The target is bacteriohemerythrin: MEKINWTDKFNIGHPEIDRQHRQLIEMLNRLTGTPDVTTSSETVSDILHNMTQYAQIHFRTEENLLKTVEYPDLKAHKKEHLAYRKKIVDLCKHTMLGFHDVPEELLRYLHDWWSDHILVEDMKYRDFLQS

The starting nanobody, numbered sequentially along its chain: QVQLVESGGGVVQAGGSLRLSCAASGSIDRIFRMAWYRQAPGNVRRLVAAIRGASGVTNYEDSVRGRFTISRDNAENTVSLQMNSLKPEDTAIYYCNVVVLLSRSIGAEESWGQGTQVTVSS

A model of the two together, with the target as the first chain:
């Protein structure tokens, strides 16, 4: 699984949003980029736990901003955040993290979801914030 | 925090004109939108007119389109509402509203004025 290479294409143009997006990508890259991602299951569990907690805070903060500015597609955006949370729970139930390796299906979902969400869905609200 | 100072309300005959003004001051990172809302007796507060901070694009409630004009002075962070051809149904408390985008946190801050009464008599 390749790491996500951060480029200027990821920038929304809001300093704090961009900082939080970069931190999420960094957490994902650490999860995928360790030569032995399961040197201990505790280490993998810590990264996944921190990423999950940070994502929830990020989603809540982002949704509050979009509500305050009356972003027209807020409902659709919130549905994507909810779908992510439900899918992560489902993958964790079916793949279990009791082994030394992060399940490949979970890594693939995280990689694809975060890159697509930032590069496609979040860019829609960037244009709205800049108008 | 953003402080808003409103002026220009009063009593006017139908067909007359008033100009409302609102000056924003304080810690203003980036103005996203400045707007006027109104609340008639027994009704909810409703948008009258808005102007976007960056583009200057305006939006109006249908019942005021062509009669009211929103404008802003970027140098003074002031928004004005020119109200022409006033009708008795324009009678309401008019509120200034400003939304500021924060640069040091994910967020926006919405601020309201205290309101100014506009009364249009027949």
């Amino acid at each position: 699984m390749e790491k996500i290479n951060w480029t200027d294409k990821f920038n929304i143009g809001h300093p704090e949003i961009d900082r939080q997006h970069r931190q999420l990508i960094e957490m994902l890259n650490r999860l995928t980029g360790t030569p032995d991602v399961t040197t201990s299951s505790e280490t993998v569990s810590d990264i996944l736990h921190n990423m999950t907690q940070y994502a929830q805070i990020h989603f809540r903060t982002e949704e509050n901003l979009l509500k305050t500015v009356e972003y027209p597609d807020l409902k659709a955006h919130k549905k994507e955040h909810l779908a992510y949370r439900k899918k992560i729970v489902d993958l964790c139930k079916h793949t279990m993290l009791g082994f030394h390796d992060v399940p490949e299906e979970l890594l693939r979902y995280l990689h694809d979801w975060w890159s697509d969400h930032i590069l496609v869905e979040d860019m829609k609200y960037r244009d709205f914030l800049q108008s | 925090q953003v402080q808003l100072v409103e002026s220009g309300g009063g009593v006017v005959q139908a067909g007359g004109s008033l100009r409302l003004s609102c000056a924003a001051s304080g810690s203003i990172d980036r103005i996203f939108r400045m707007a006027w809302y109104r609340q008639a007796p027994g009704n909810v507060r409703r948008l009258v007119a808005a102007i976007r901070g960056a583009s200057g694009v305006t939006n109006y409630e249908d019942s005021v389109r062509g009669r009211f004009t929103i404008s802003r002075d970027n140098a003074e962070n002031t928004v004005s509402l020119q109200m022409n051809s006033l009708k008795p149904e324009d009678t309401a408390i008019y509120y200034c509203n400003v939304v500021v985008l924060l640069s040091r946190s994910i967020g926006a801050e919405e601020s309201w004025g205290q309101g100014t009464q506009v009364t249009v008599s027949s």

All structures and binding effects here are computed, not measured.

What happens with the replacements R52H and A54S in the binder's CDR2 loop?

Result: The variant ranks lower than the starting design, our reference. Binder R52 hydrogen-bonds to target S131 and the F128 backbone, while binder A54 only grazes the target. The shorter histidine may lose that reach, but the variant cannot be placed reliably, so its contacts are unknown.

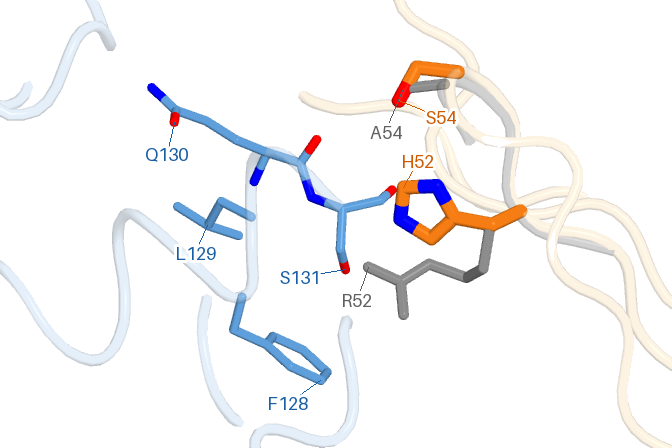
R52H and A54S near target F128 and S131, with old side chains gray, new ones orange and target residues blue. Only one of the repeated predictions is pictured each time, with dashes for its possible hydrogen bonds; the discussion ignores those that don't recur across predictions.

How do F32Y in CDR1 and I106L in CDR3 fare?

Result: The pair is predicted to impair binding. Binder F32 rests against target V69, F128 and L129, and binder I106 against a patch including target I17, T61 and L65. An added hydroxyl or shifted branch may fit these largely nonpolar surfaces poorly, though no dependable complex shows which.

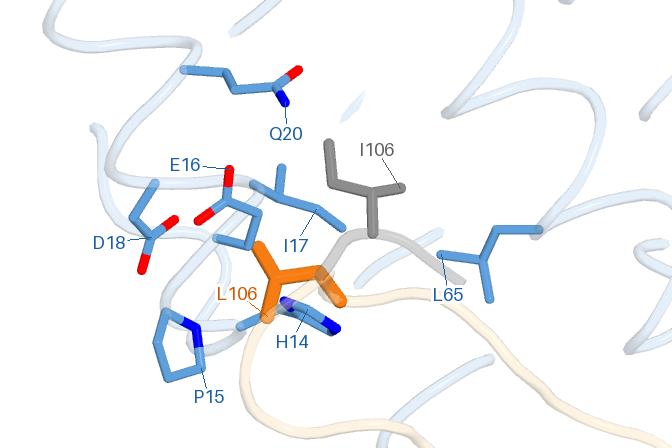
I106L beside target E16, I17 and L65.

What if F32Y comes with A54G, L102K and I106K?

Result: This combination scores below the reference. Its placement is uncertain, but lysine at binder position 106 would bring charge against hydrophobic target I17 and L65, a plausible cost. Binder L102 bonds to target H14 through its backbone, which lysine could in principle also do.

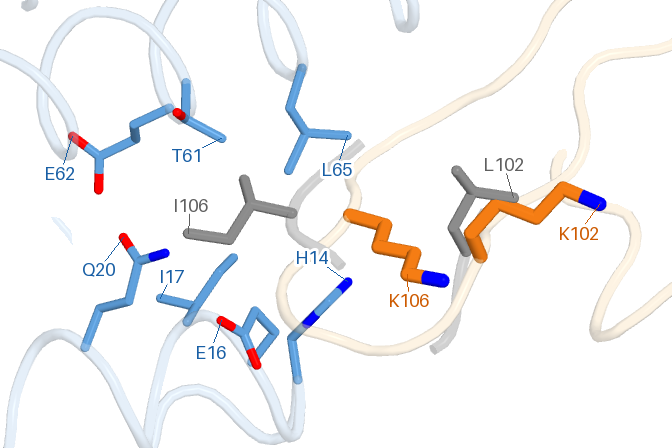
I106K and L102K near target H14, I17 and L65.

Do L101F, R104N, S105R and G107F suit CDR3?

Result: The set is computed to be unfavorable. All four original residues only skim the target, and the variant finds no clear binding position. The phenylalanines might crowd the loop near target L65.

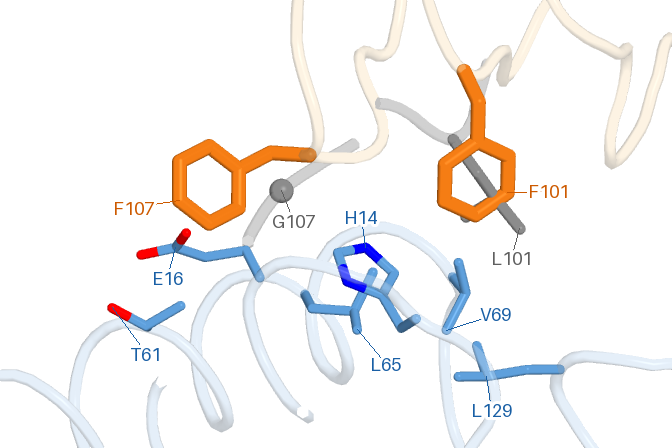
G107F and L101F near target H14, L65 and V69.

What about R52S, S103H and S105Q?

Result: These replacements are predicted to be deleterious. The original serines contribute little contact, whereas binder R52 makes hydrogen bonds that a short serine may be unable to keep. The new contacts remain unresolved.

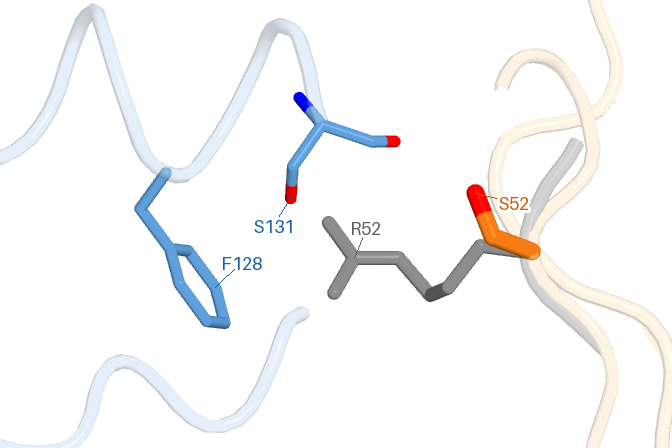
R52S beside target F128 and S131.

How does CDR3 respond to S103T, I106A and G107L?

Result: The variant ranks higher and becomes the reference. Binder A106 gives up the isoleucine's contacts, but its neighbor L107 now covers target H14, E16, I17, T61 and L65, with its backbone hydrogen-bonding to H14. Binder T103 settles against target P15. Leucine appears to take over as the hydrophobic anchor, although no replacement can be credited alone.

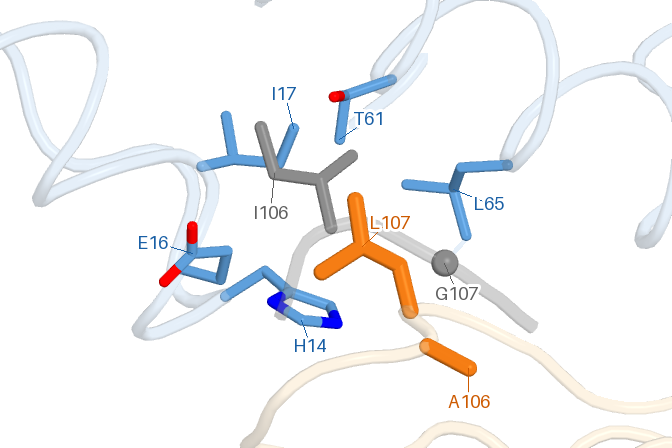
I106A and G107L with target H14, E16, I17, T61 and L65.

From there, what do R52L, A54S, V99I and T103S do?

Result: They score far below the new reference. No trustworthy complex emerges, but a leucine side chain cannot reproduce binder R52's hydrogen bond to target S131. T103S also removes a methyl group that may support packing against target P15.

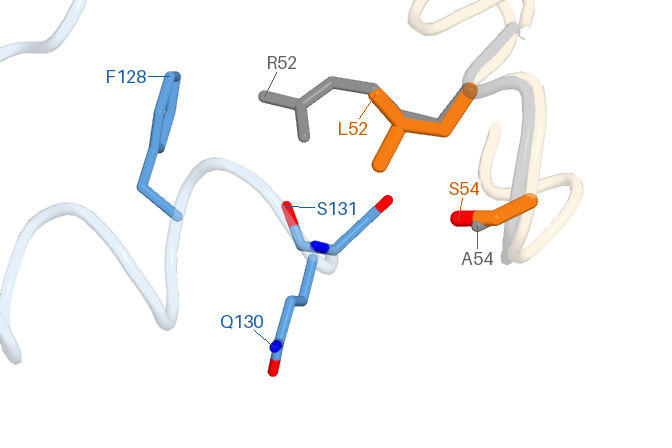
R52L and A54S near target F128, Q130 and S131.

What follows from F32S and L102M?

Result: Together they are predicted to impair binding greatly. Serine probably leaves target V69, F128 and L129 without the cover of an aromatic ring. With the geometry unsettled, methionine's share is unknown.

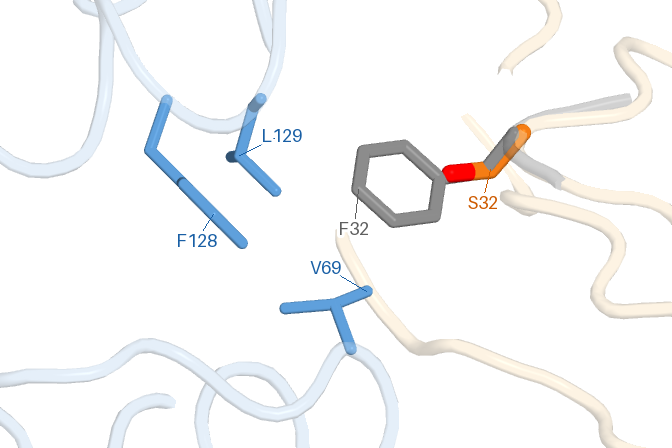
F32S facing target V69, F128 and L129.

How does a variant with F32R, R52K and L107G compare?

Result: It ranks far lower. The model cannot position it with confidence, and both hydrophobic contacts are probably compromised: arginine brings charge toward target V69 and F128, while glycine leaves no side chain for target I17 and L65.

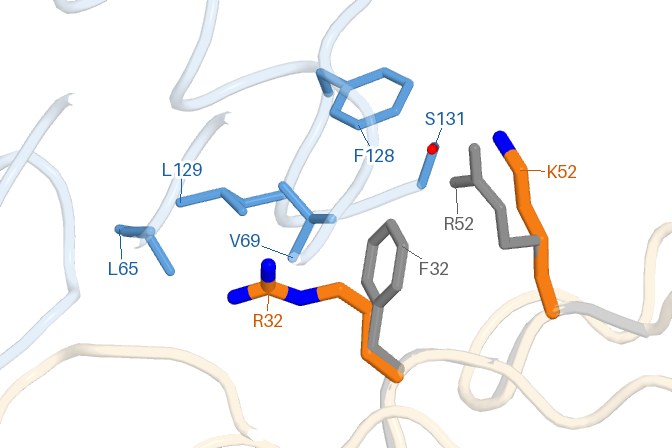
F32R and R52K near target V69, F128, L129 and S131.

What is the effect of R33N, L102Y, T103I and A108Q?

Result: The combination is computed to be strongly unfavorable. Neutral asparagine cannot keep binder R33's salt bridge to target E70, and glutamine may be too large where binder A108 meets target T68. Both are inferences, since the variant has no reliable arrangement.

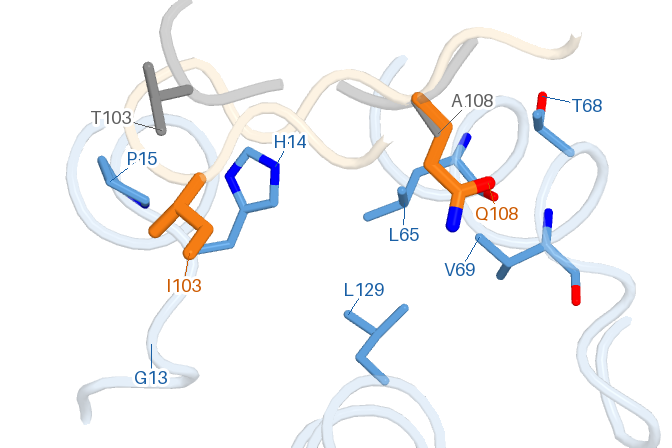
A108Q and T103I near target P15 and T68.

How do two aromatic replacements, R52W and L102Y, perform?

Result: The pair scores far below the reference. Bulky tryptophan may not fit where binder R52 lies against target F128 and bonds to S131. Neither ring can be located with certainty, and tyrosine may contribute too.

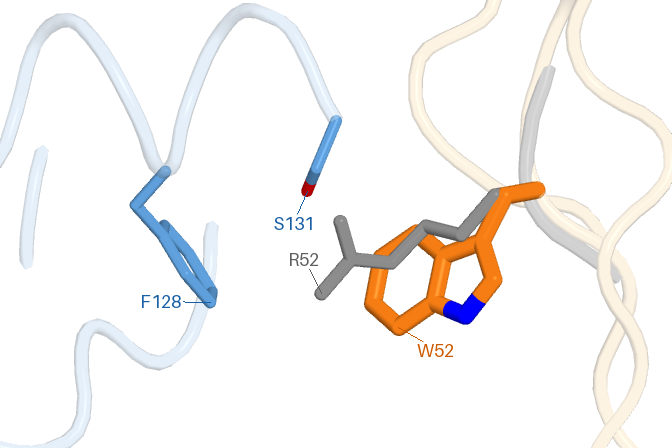
R52W next to target F128 and S131.

What do R30K and F32L do in CDR1?

Result: They are predicted to be strongly deleterious. Lysine may miss binder R30's hydrogen bond to the target L129 backbone, and leucine lacks binder F32's broad, flat face. The new contacts are undetermined, but preserving charge and hydrophobicity seems insufficient.

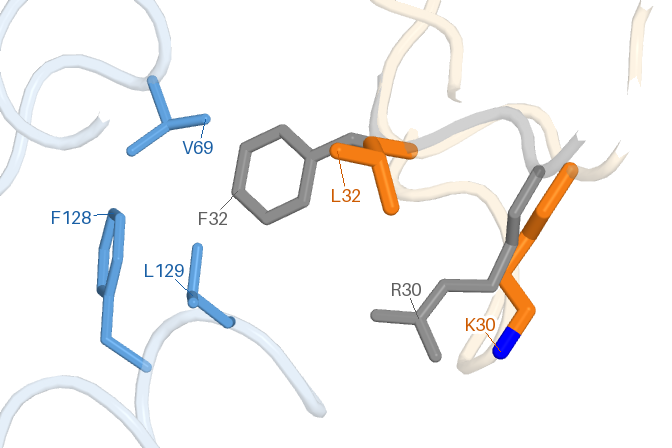
F32L and R30K beside target V69, F128 and L129.

And A54S with V99I, on their own?

Result: This pair is predicted to improve binding and joins the reference. Binder I99 presses against target T68 and V69, which the smaller valine only brushes, while binder S54 stays peripheral. The added nonpolar contact is the likelier cause. The earlier variant containing this pair therefore probably suffers from R52L, T103S or both.

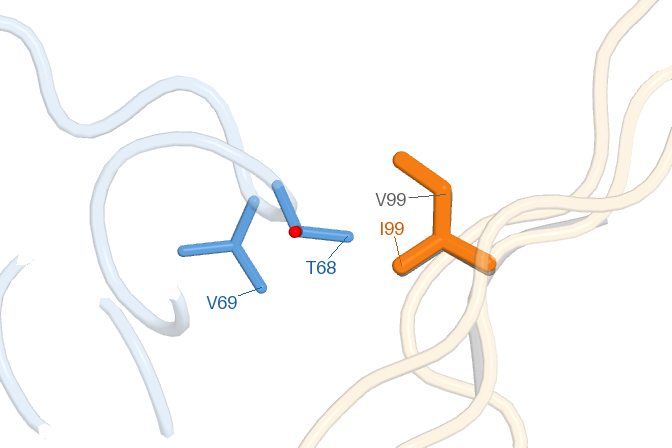
V99I alongside target T68 and V69.

Where do R52K, L101D and T103P leave the design?

Result: It ranks far lower than the reference. Lysine may not reproduce binder R52's bond to target S131, aspartate brings charge near target L65, V69 and L129, and proline could distort CDR3. No credible complex is available to separate these explanations.

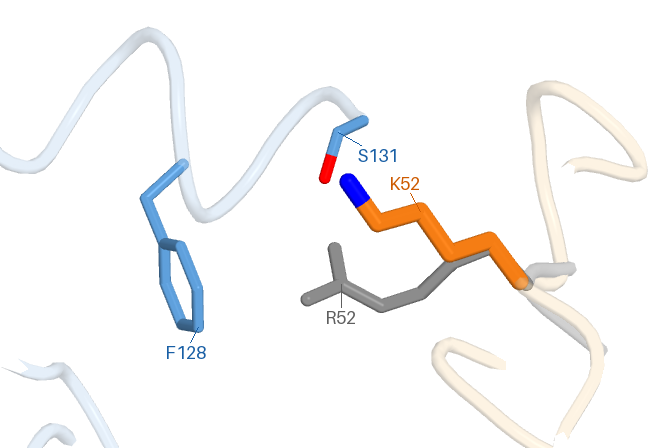
R52K near target F128 and S131.

What if S54E and L107D introduce two acidic side chains?

Result: The change is computed to be unfavorable. Binder D107 retains only a glancing contact with target L65, and binder E54 stays marginal. Binder A106 now leans on target E16 and I17, apparently without making up for the leucine. The cost of burying a charge likely keeps aspartate out of this patch.

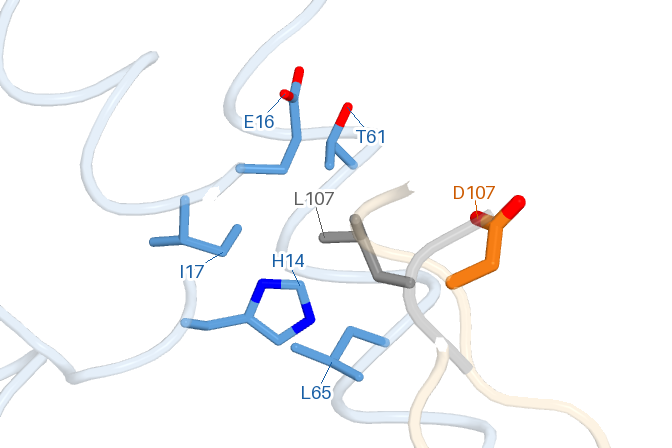
L107D with target H14, E16, I17, T61 and L65.

How do R52H, V57T, S105G and E110S work together?

Result: The variant scores above the reference and replaces it. Binder H52 loses the packing against target F128 but keeps a hydrogen bond to S131, whose backbone now bonds with those of binder S54 and S55. E110S removes a negative charge near target E70, plausibly easing repulsion, while binder T57 and G105 make no lasting contact. R52H and A54S rank lower on the starting design, so their value seems to depend on the surrounding sequence.

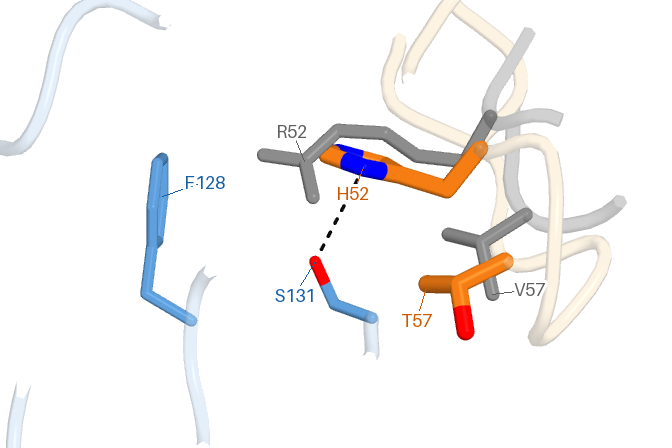
R52H and V57T, shown with target F128 and S131.

What comes of R33Y, S55G, I99V and L101H?

Result: These replacements are predicted to impair binding severely. Tyrosine cannot form the salt bridge to target E70, valine likely loosens packing against target T68 and V69, and glycine may unsettle the loop beside target S131. How the variant would sit is unclear.

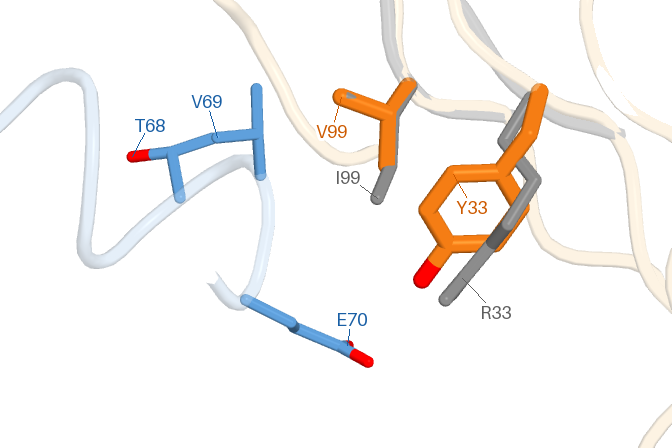
R33Y and I99V near target T68, V69 and E70.

The best design overall carries R52H, A54S, V57T, V99I, S103T, S105G, I106A, G107L and E110S. It ranks far higher than the start, with moderate confidence in its predicted interface.

Its sequence: QVQLVESGGGVVQAGGSLRLSCAASGSIDRIFRMAWYRQAPGNVRRLVAAIHGSSGTTNYEDSVRGRFTISRDNAENTVSLQMNSLKPEDTAIYYCNVIVLLTRGALAESSWGQGTQVTVSS

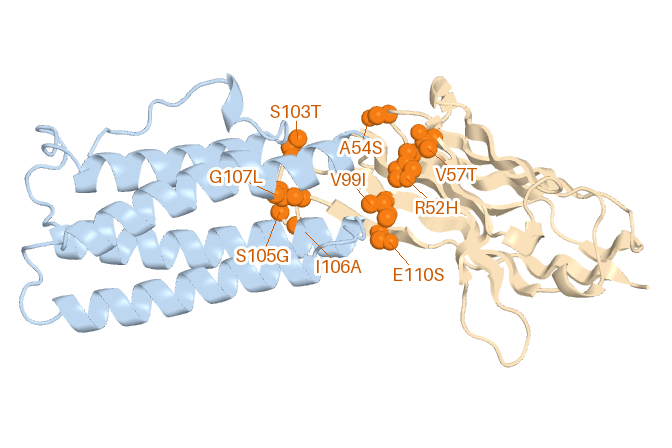
The whole final complex, with the target pale blue, the binder pale orange and side chains that differ from the start as orange spheres.

The predictions favor a binder with two hydrophobic anchors: F32 against target V69, F128 and L129, and L107 against the patch around target I17 and L65. Binder I99 and the small A108 add nonpolar contact around target T68. Near target E70, they favor a positive R33 on the binder and, more tentatively, a neutral residue at position 110. Hydrogen bonds complete the interface, from binder H52 and the S54 and S55 backbones to target S131, and from the binder's L102 backbone to target H14.

Because every variant combines replacements, single-position preferences remain inferences. Still, the predictions argue against replacing binder F32 or R33, putting leucine or tryptophan at position 52, or bringing charge into either hydrophobic patch.